Designing a nanobody against a four-helix bundle copper-binding protein

An aspartate, set right beside a cysteine on a helix, marks the site considered here. The target is a four-helix bundle copper-binding protein from Bacillales, possibly just one domain of it, and the binder is a nanobody. Every structure and binding effect described here is predicted by computation, not measured.

Target sequence: MIVRACNHCYDACLKEEHVNMMLESIRLDRECADICSFLAQAIGRGTPFISELAKVCDKICESCGNECKKHDHEQCQKCAEACL

Starting nanobody: QVQLQESGGGLVQAGGSLRLSCAASGRTDSLLSMGWFRKAPGKEREFVAAIRLYFGRTYYADSVKGRFAFSRDNAKNTVYLQMNSLKPEDTAVYYCVAADLHVNVRRMDEYPSYWGQGTQVTVSS

Co-folded model of the target and the binder:
């Protein structure tokens, strides 16, 4: 699932030797996991803002996926595949 | 609570064109994506094309890129697949699919999704 893949990528990237090269991925992983989780909950509650929330979620997932696919690490490639 | 109805399939000679339609009814305001998968005899079901309904981005399998075009009519809750330059390899049952979860649209068959009954496309050589 996107939330699990992004949270795993977040944690794994923080543990990499060259973490300084992964900071944008780490930030976007957290944002992507959070917005996808929120959207699922909001839909379950019948949100009147589904259009706005879905657009933001799609944009963040696109940004996260595109950033993560730049890195060779398995966690990043799996996250990119989940997000895109 | 969502129903999908495909139409537009049929028999066509290689090089020809068809336009598939998928009309959604029911609780369609919760849908986040719609798309098309196809299943040929002896092959696994494969992704063809999809759209993120609110964002508007479209996605295509490499095998159909440049030949197939996705479009939609929001007023009718309908999506279309224009299939040009058809090949015998495109012969399959084409299924409309829709999801009310944010998922990788190429893998909508791996998540709880709504499916139509399928429409046959046959391309003769």
């Amino acid at each position: 699932m996107i939330v699990r893949a992004c949270n795993h990528c977040y944690d794994a990237c923080l543990k990499e030797e060259h973490v300084n090269m992964m900071l944008e991925s780490i930030r976007l992983d957290r944002e992507c996991a959070d917005i996808c989780s929120f959207l699922a909950q909001a839909i379950g509650r019948g949100t009147p803002f589904i259009s706005e929330l879905a657009k933001v979620c799609d944009k963040i997932c696109e940004s996260c996926g595109n950033e993560c696919k730049k890195h060779d690490h398995e966690q990043c490639q799996k996250c990119a595949e989940a997000c895109l | 609570q969502v129903q999908l109805q495909e139409s537009g399939g049929g028999l066509v000679q290689a090089g020809g064109s068809l336009r598939l339609s998928c009309a959604a009814s029911g609780r369609t305001d919760s849908l986040l994506s719609m798309g098309w998968f196809r299943k040929a005899p002896g092959k696994e079901r494969e992704f063809v094309a999809a759209i993120r309904l609110y964002f508007g981005r479209t996605y295509y399998a490499d095998s159909v890129k440049g030949r197939f075009a996705f479009s939609r009519d929001n007023a009718k809750n309908t999506v279309y697949l224009q299939m040009n330059s058809l090949k015998p390899e495109d012969t399959a049952v084409y299924y409309c699919v829709a999801a009310d979860l944010h998922v990788n649209v190429r893998r909508m068959d791996e998540y709880p999704s709504y499916w139509g009954q399928g429409t046959q496309v046959t391309v003769s050589s």

Numbering runs sequentially along each chain, not by an antibody scheme. At the start, the nanobody's Arg52, Phe55 and His102 all meet that aspartate, the target's Asp58. Each trial makes mutations in the template, the best design so far, and is judged against it.

With tyrosine in place of Leu32 (CDR1) and phenylalanine in place of His102 (CDR3), predicted binding stays the same: true or false? False; it weakens. Leu32 lies against the target's Ile43 and Ile50, and His102 hydrogen-bonds to Asp58, which phenylalanine cannot do. The variant has no reliable modelled placement, and either mutation could be responsible.

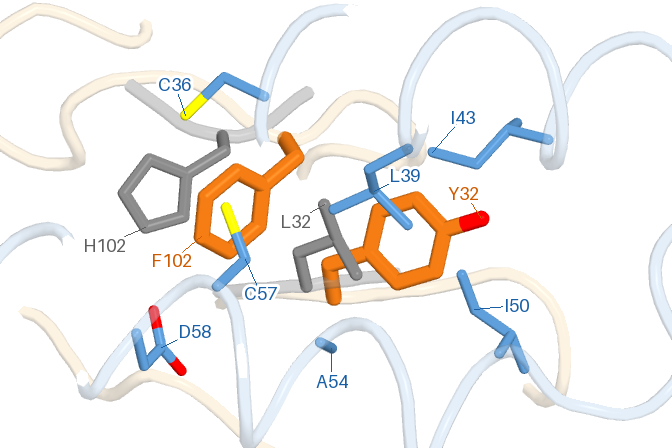
Phenylalanine in place of His102 and tyrosine in place of Leu32 near the target's Ile43, Ile50 and Asp58, with old side chains gray, new ones orange and target residues blue. Only one of the repeated predictions is pictured each time, with dashes for its possible hydrogen bonds; the text goes by what most predictions agree on, which may be fewer bonds.

Does serine in place of Asp29 (CDR1), with alanine in place of Phe55 (CDR2), make binding tighter or looser? Much tighter, by prediction, and this becomes the template. Position 29 only grazes the target's Ile50 either way. Phe55 lies across the target's Asp58, Lys59 and Glu62, whereas alanine meets only Asp58, and the binder's Arg57 gains a salt bridge to that aspartate. Removing a greasy ring from a charged surface may help, but neither mutation is tested alone.

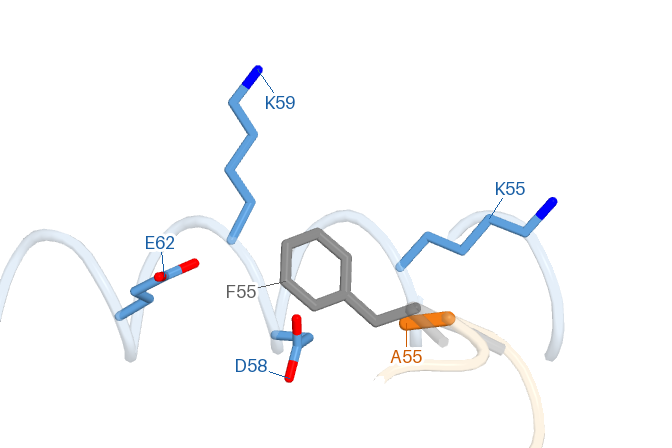
Alanine in place of Phe55, with the target's Asp58, Lys59 and Glu62.

Is the predicted effect of histidine in place of Tyr54 (CDR2) positive, negative or null? About null, so the template stays. Tyrosine covers the target's Ile50, Ser51 and Ala54, and histidine retains Ser51 and Ala54. A smaller ring apparently serves on this patch of small side chains.

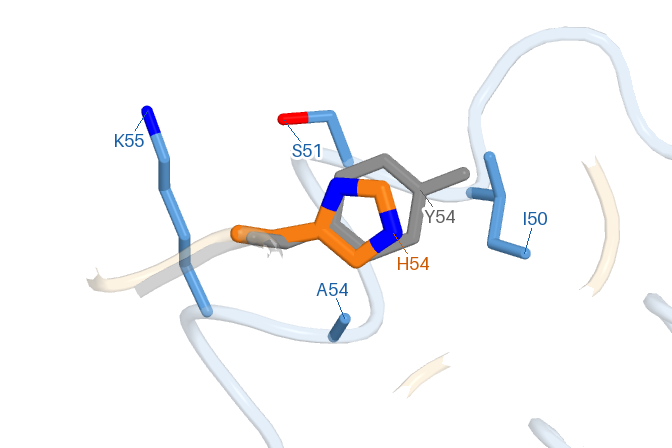
Histidine in place of Tyr54, with the target's Ile50, Ser51 and Ala54.

Does leucine in place of Asp100 (CDR3) tend to improve or spoil binding? The prediction suggests neither, and it is not kept. Both side chains merely brush the target's Ile43, probably too lightly for added hydrophobicity to count.

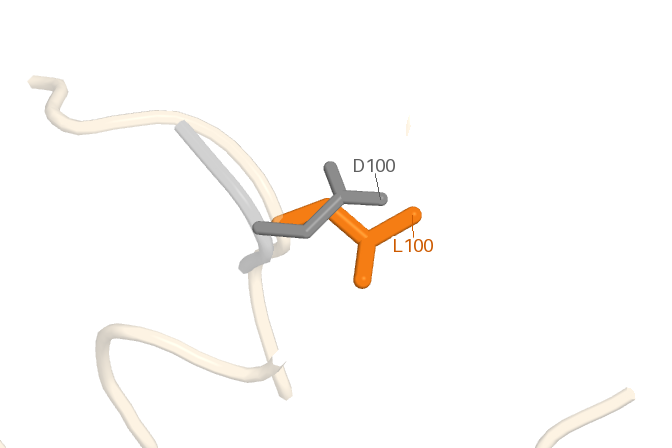
Leucine in place of Asp100, with no target residue near enough to draw.

Would ordering valine in place of Leu101 and aspartate in place of Asn104, both in CDR3, give you a better binder? No, a worse one is expected. Position 101 loses its faint touch on the target's Ala40. Asn104 hydrogen-bonds to the target's Glu81, including its backbone, while aspartate only rests against Ala82. Repulsion between the acids is plausible, though valine may share the blame.

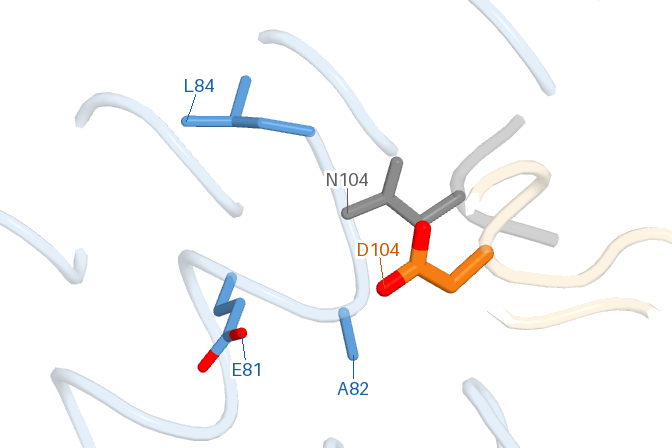
Aspartate in place of Asn104, with the target's Glu81, Ala82 and Leu84.

With leucine in place of Asp100 and tryptophan in place of Val103 (CDR3), how well does the nanobody bind? Far less well, by prediction. Valine lightly touches the target's Ile2 and Ala82, while tryptophan lies against Met1. Since the leucine alone is neutral, tryptophan is the likely cause, perhaps because the loop cannot accommodate its bulk.

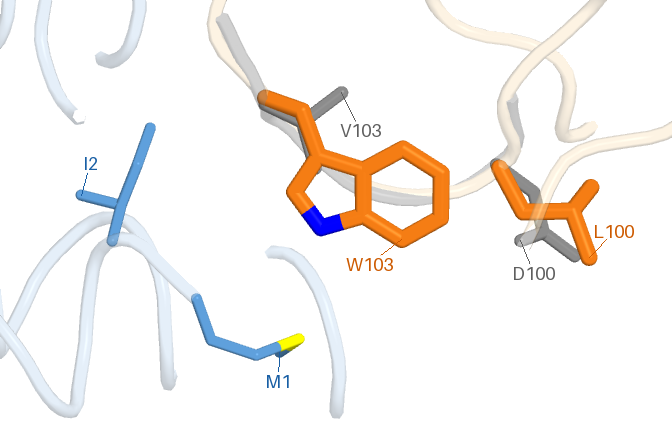
Tryptophan in place of Val103 and leucine in place of Asp100, with the target's Met1 and Ile2.

Serine in place of Asn104 and threonine in place of Tyr111, both in CDR3, leave predicted binding about equal: true or false? True, and the template stands. Serine trades the hydrogen bonds to the target's Glu81 for one to the Leu84 backbone, while threonine loses tyrosine's contact with Met1. A small, neutral polar residue seems able to find another partner here.

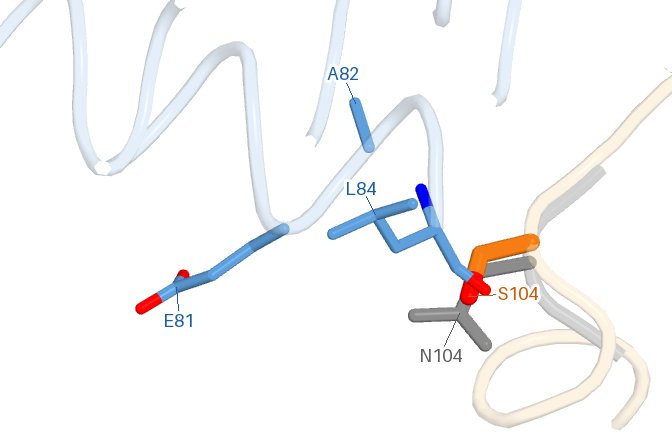
Serine in place of Asn104, with the target's Glu81, Ala82 and Leu84.

Does arginine in place of His102 bind the target more tightly or more loosely? More tightly, as modelled, and it joins the template. Histidine sits among the target's Ile2, Cys36, Cys57, Asp58 and Cys61. Arginine keeps the cysteine contacts, forms a salt bridge with Asp58 and hydrogen-bonds to the Cys83 backbone. Its long stem and charged tip seem to suit this mixed environment, even though the binder's Arg52 and Arg57 give up their own salt bridges to Asp58.

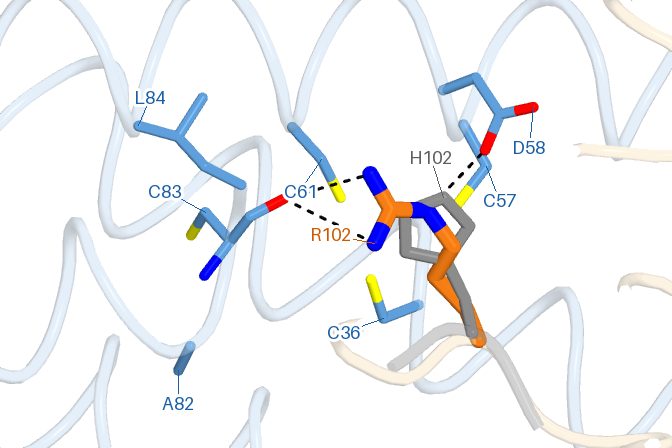
Arginine in place of His102, with the target's Cys36, Cys57, Asp58, Cys61 and Cys83.

What is the predicted effect on affinity of valine in place of Tyr54? Strongly negative. Valine leaves the target's Ile50 and Ser51 and touches Ala54 and Lys55. Histidine also loses Ile50, without penalty, so what valine lacks is probably a flat ring that reaches Ser51.

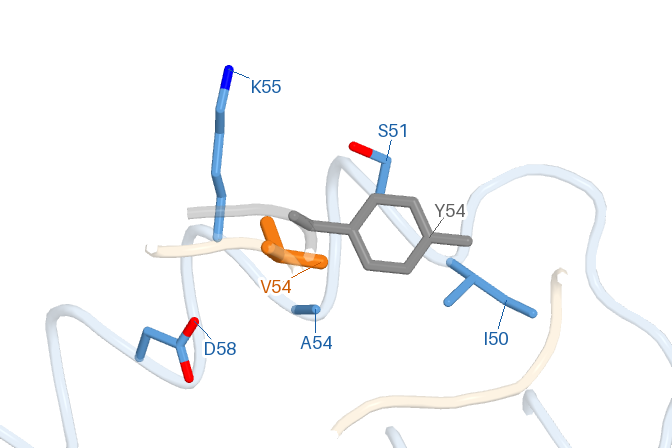
Valine in place of Tyr54, with the target's Ile50, Ser51, Ala54 and Lys55.

Do methionine in place of Leu101 and arginine in place of Glu110, both in CDR3, improve or spoil binding? Neither, as computed, so they are not carried forward. Methionine exchanges a slight touch on the target's Ala40 for packing against Met1. Position 110 has no lasting target contact with either charge, which may explain why the reversal is tolerated.

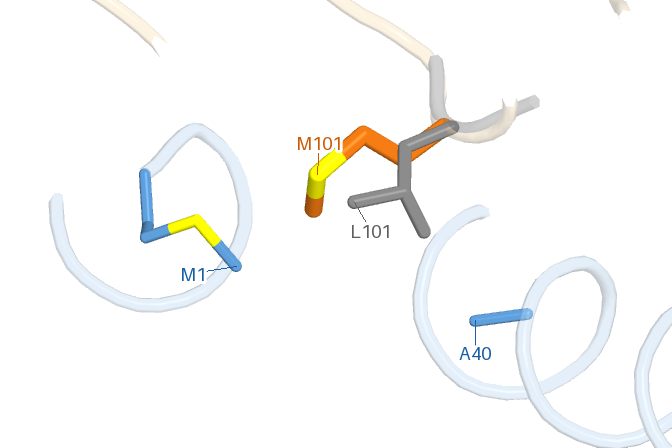
Methionine in place of Leu101, with the target's Met1 and Ala40.

Would threonine in place of Tyr54 give you a better binder? No, a much worse one is predicted. Like valine, it meets only the target's Ala54 and Lys55, and the binder's Arg57 also loses its salt bridge to Glu62. Polar or not, a short branched side chain appears a poor substitute for the ring.

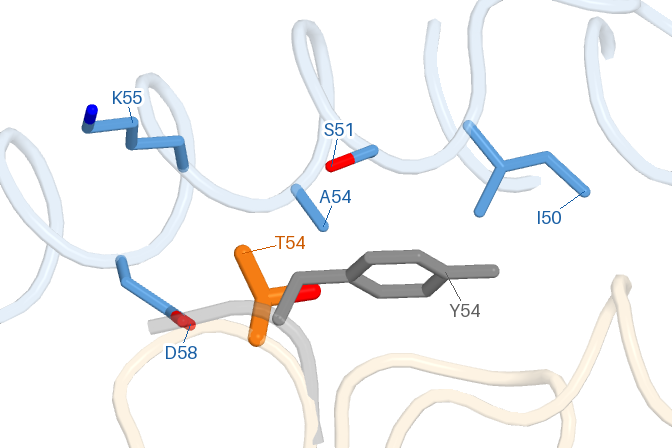
Threonine in place of Tyr54, with the target's Ile50, Ser51, Ala54 and Lys55.

After putting asparagine in place of Asp100, what binding should you expect? Probably about the same, and the template is unchanged. The glancing contact with the target's Ile43 persists, so charge seems to matter little here.

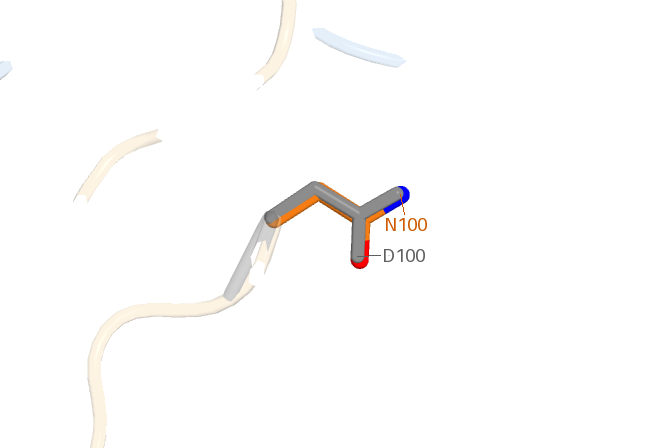
Asparagine in place of Asp100, with no target residue within drawing range.

Tyrosine in place of Arg57 (CDR2) and lysine in place of Arg102 preserve predicted affinity: true or false? False; it falls. Tyrosine lies across the target's Asp58, Lys59 and Glu62, giving up the salt bridge to Glu62. Lysine still pairs with Asp58 but loses Cys36 and the hydrogen bond to the Cys83 backbone. Either change could account for the drop.

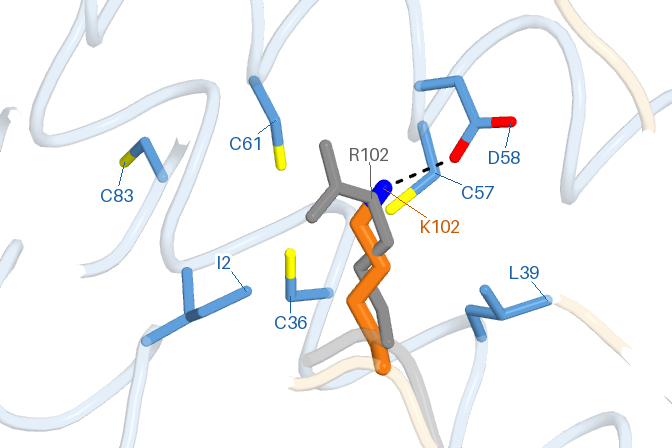
Lysine in place of Arg102, with the target's Cys36, Cys57, Asp58, Cys61 and Cys83.

Is binding tighter or looser with isoleucine in place of Leu32? Neither, by prediction, so leucine stays. Isoleucine loses the target's Leu39 but still rests on Ile43 and Ile50, and this hydrophobic patch seems to accept either shape.

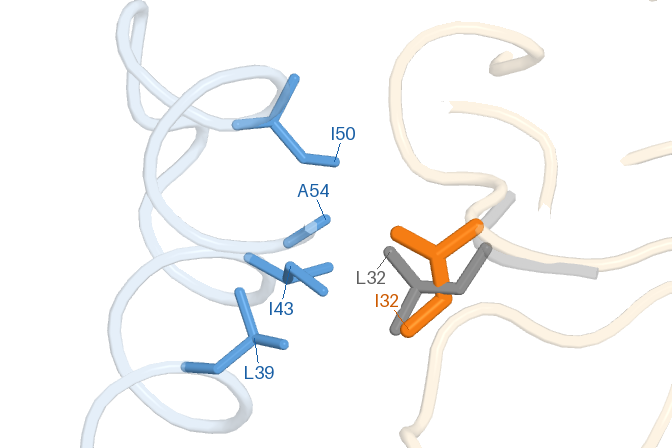
Isoleucine in place of Leu32, with the target's Leu39, Ile43 and Ile50.

Is the computed effect of tyrosine in place of Arg52 (CDR2), with tryptophan in place of Tyr111, positive, negative or null? Negative. Arg52 lies against the target's Asp58 and hydrogen-bonds to the Leu84 backbone, while tyrosine only skims both. Tryptophan loses the target's Met1, and the binder's Arg107 loses its salt bridge to Glu81. The Met1 contact is dispensable in an earlier trial, which hints at position 52 without isolating it.

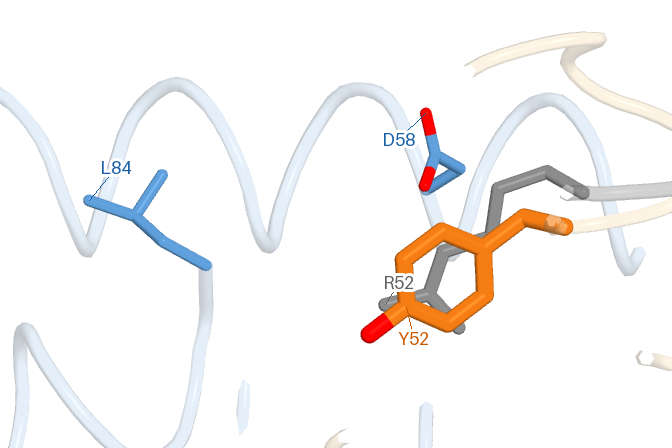
Tyrosine in place of Arg52, with the target's Asp58 and Leu84.

Do isoleucine in place of Arg52 and leucine in place of Arg102 improve or spoil binding? They are predicted to spoil it badly, and no dependable arrangement of the complex emerges. Both arginines contact the target's Asp58, and neither replacement offers a charge or a side-chain hydrogen bond. That is a plausible cause, though their shares cannot be separated.

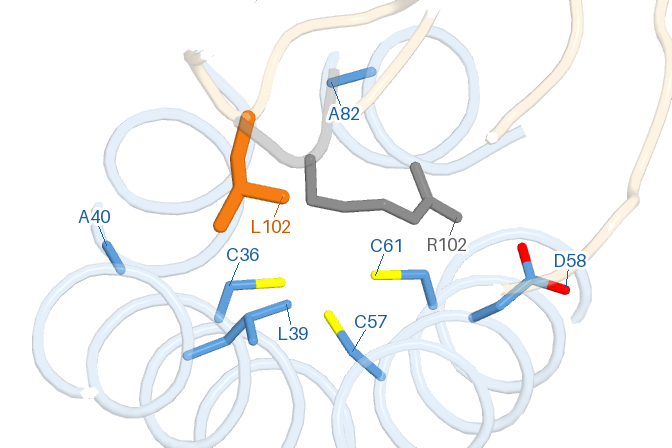
Leucine in place of Arg102, with the target's Cys36, Cys57, Asp58 and Cys61.

The best design overall carries serine in place of Asp29, alanine in place of Phe55 and arginine in place of His102. It is predicted to bind far better than the starting nanobody, with moderate confidence in the modelled interface.

Final nanobody: QVQLQESGGGLVQAGGSLRLSCAASGRTSSLLSMGWFRKAPGKEREFVAAIRLYAGRTYYADSVKGRFAFSRDNAKNTVYLQMNSLKPEDTAVYYCVAADLRVNVRRMDEYPSYWGQGTQVTVSS

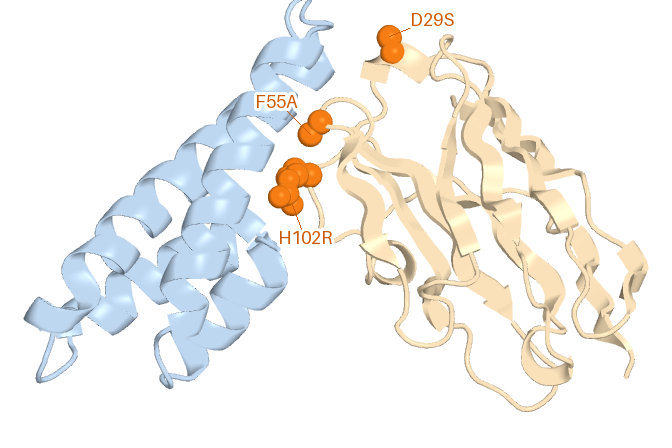
The whole final complex, with the target pale blue, the binder pale orange and side chains that differ from the start as orange spheres.

What does this target want from a binder? The predictions favor arginine at binder position 102, reaching among the target's cysteines to Asp58 and the Cys83 backbone. They favor an aromatic ring at 54 over the target's Ser51 and Ala54, and leucine or isoleucine at 32 against Ile43 and Ile50. On the evidence of paired mutations, they also favor arginines at 52 and 57 facing the target's Asp58 and Glu62, alanine at 55 together with serine at 29, and a neutral polar residue at 104. Position 100 tolerates varied chemistry.

The predictions argue against short branched residues at 54 and tryptophan at 103. Less certainly, they discourage an acid at 104 beside the target's Glu81, and hydrophobic replacements for the arginines around Asp58.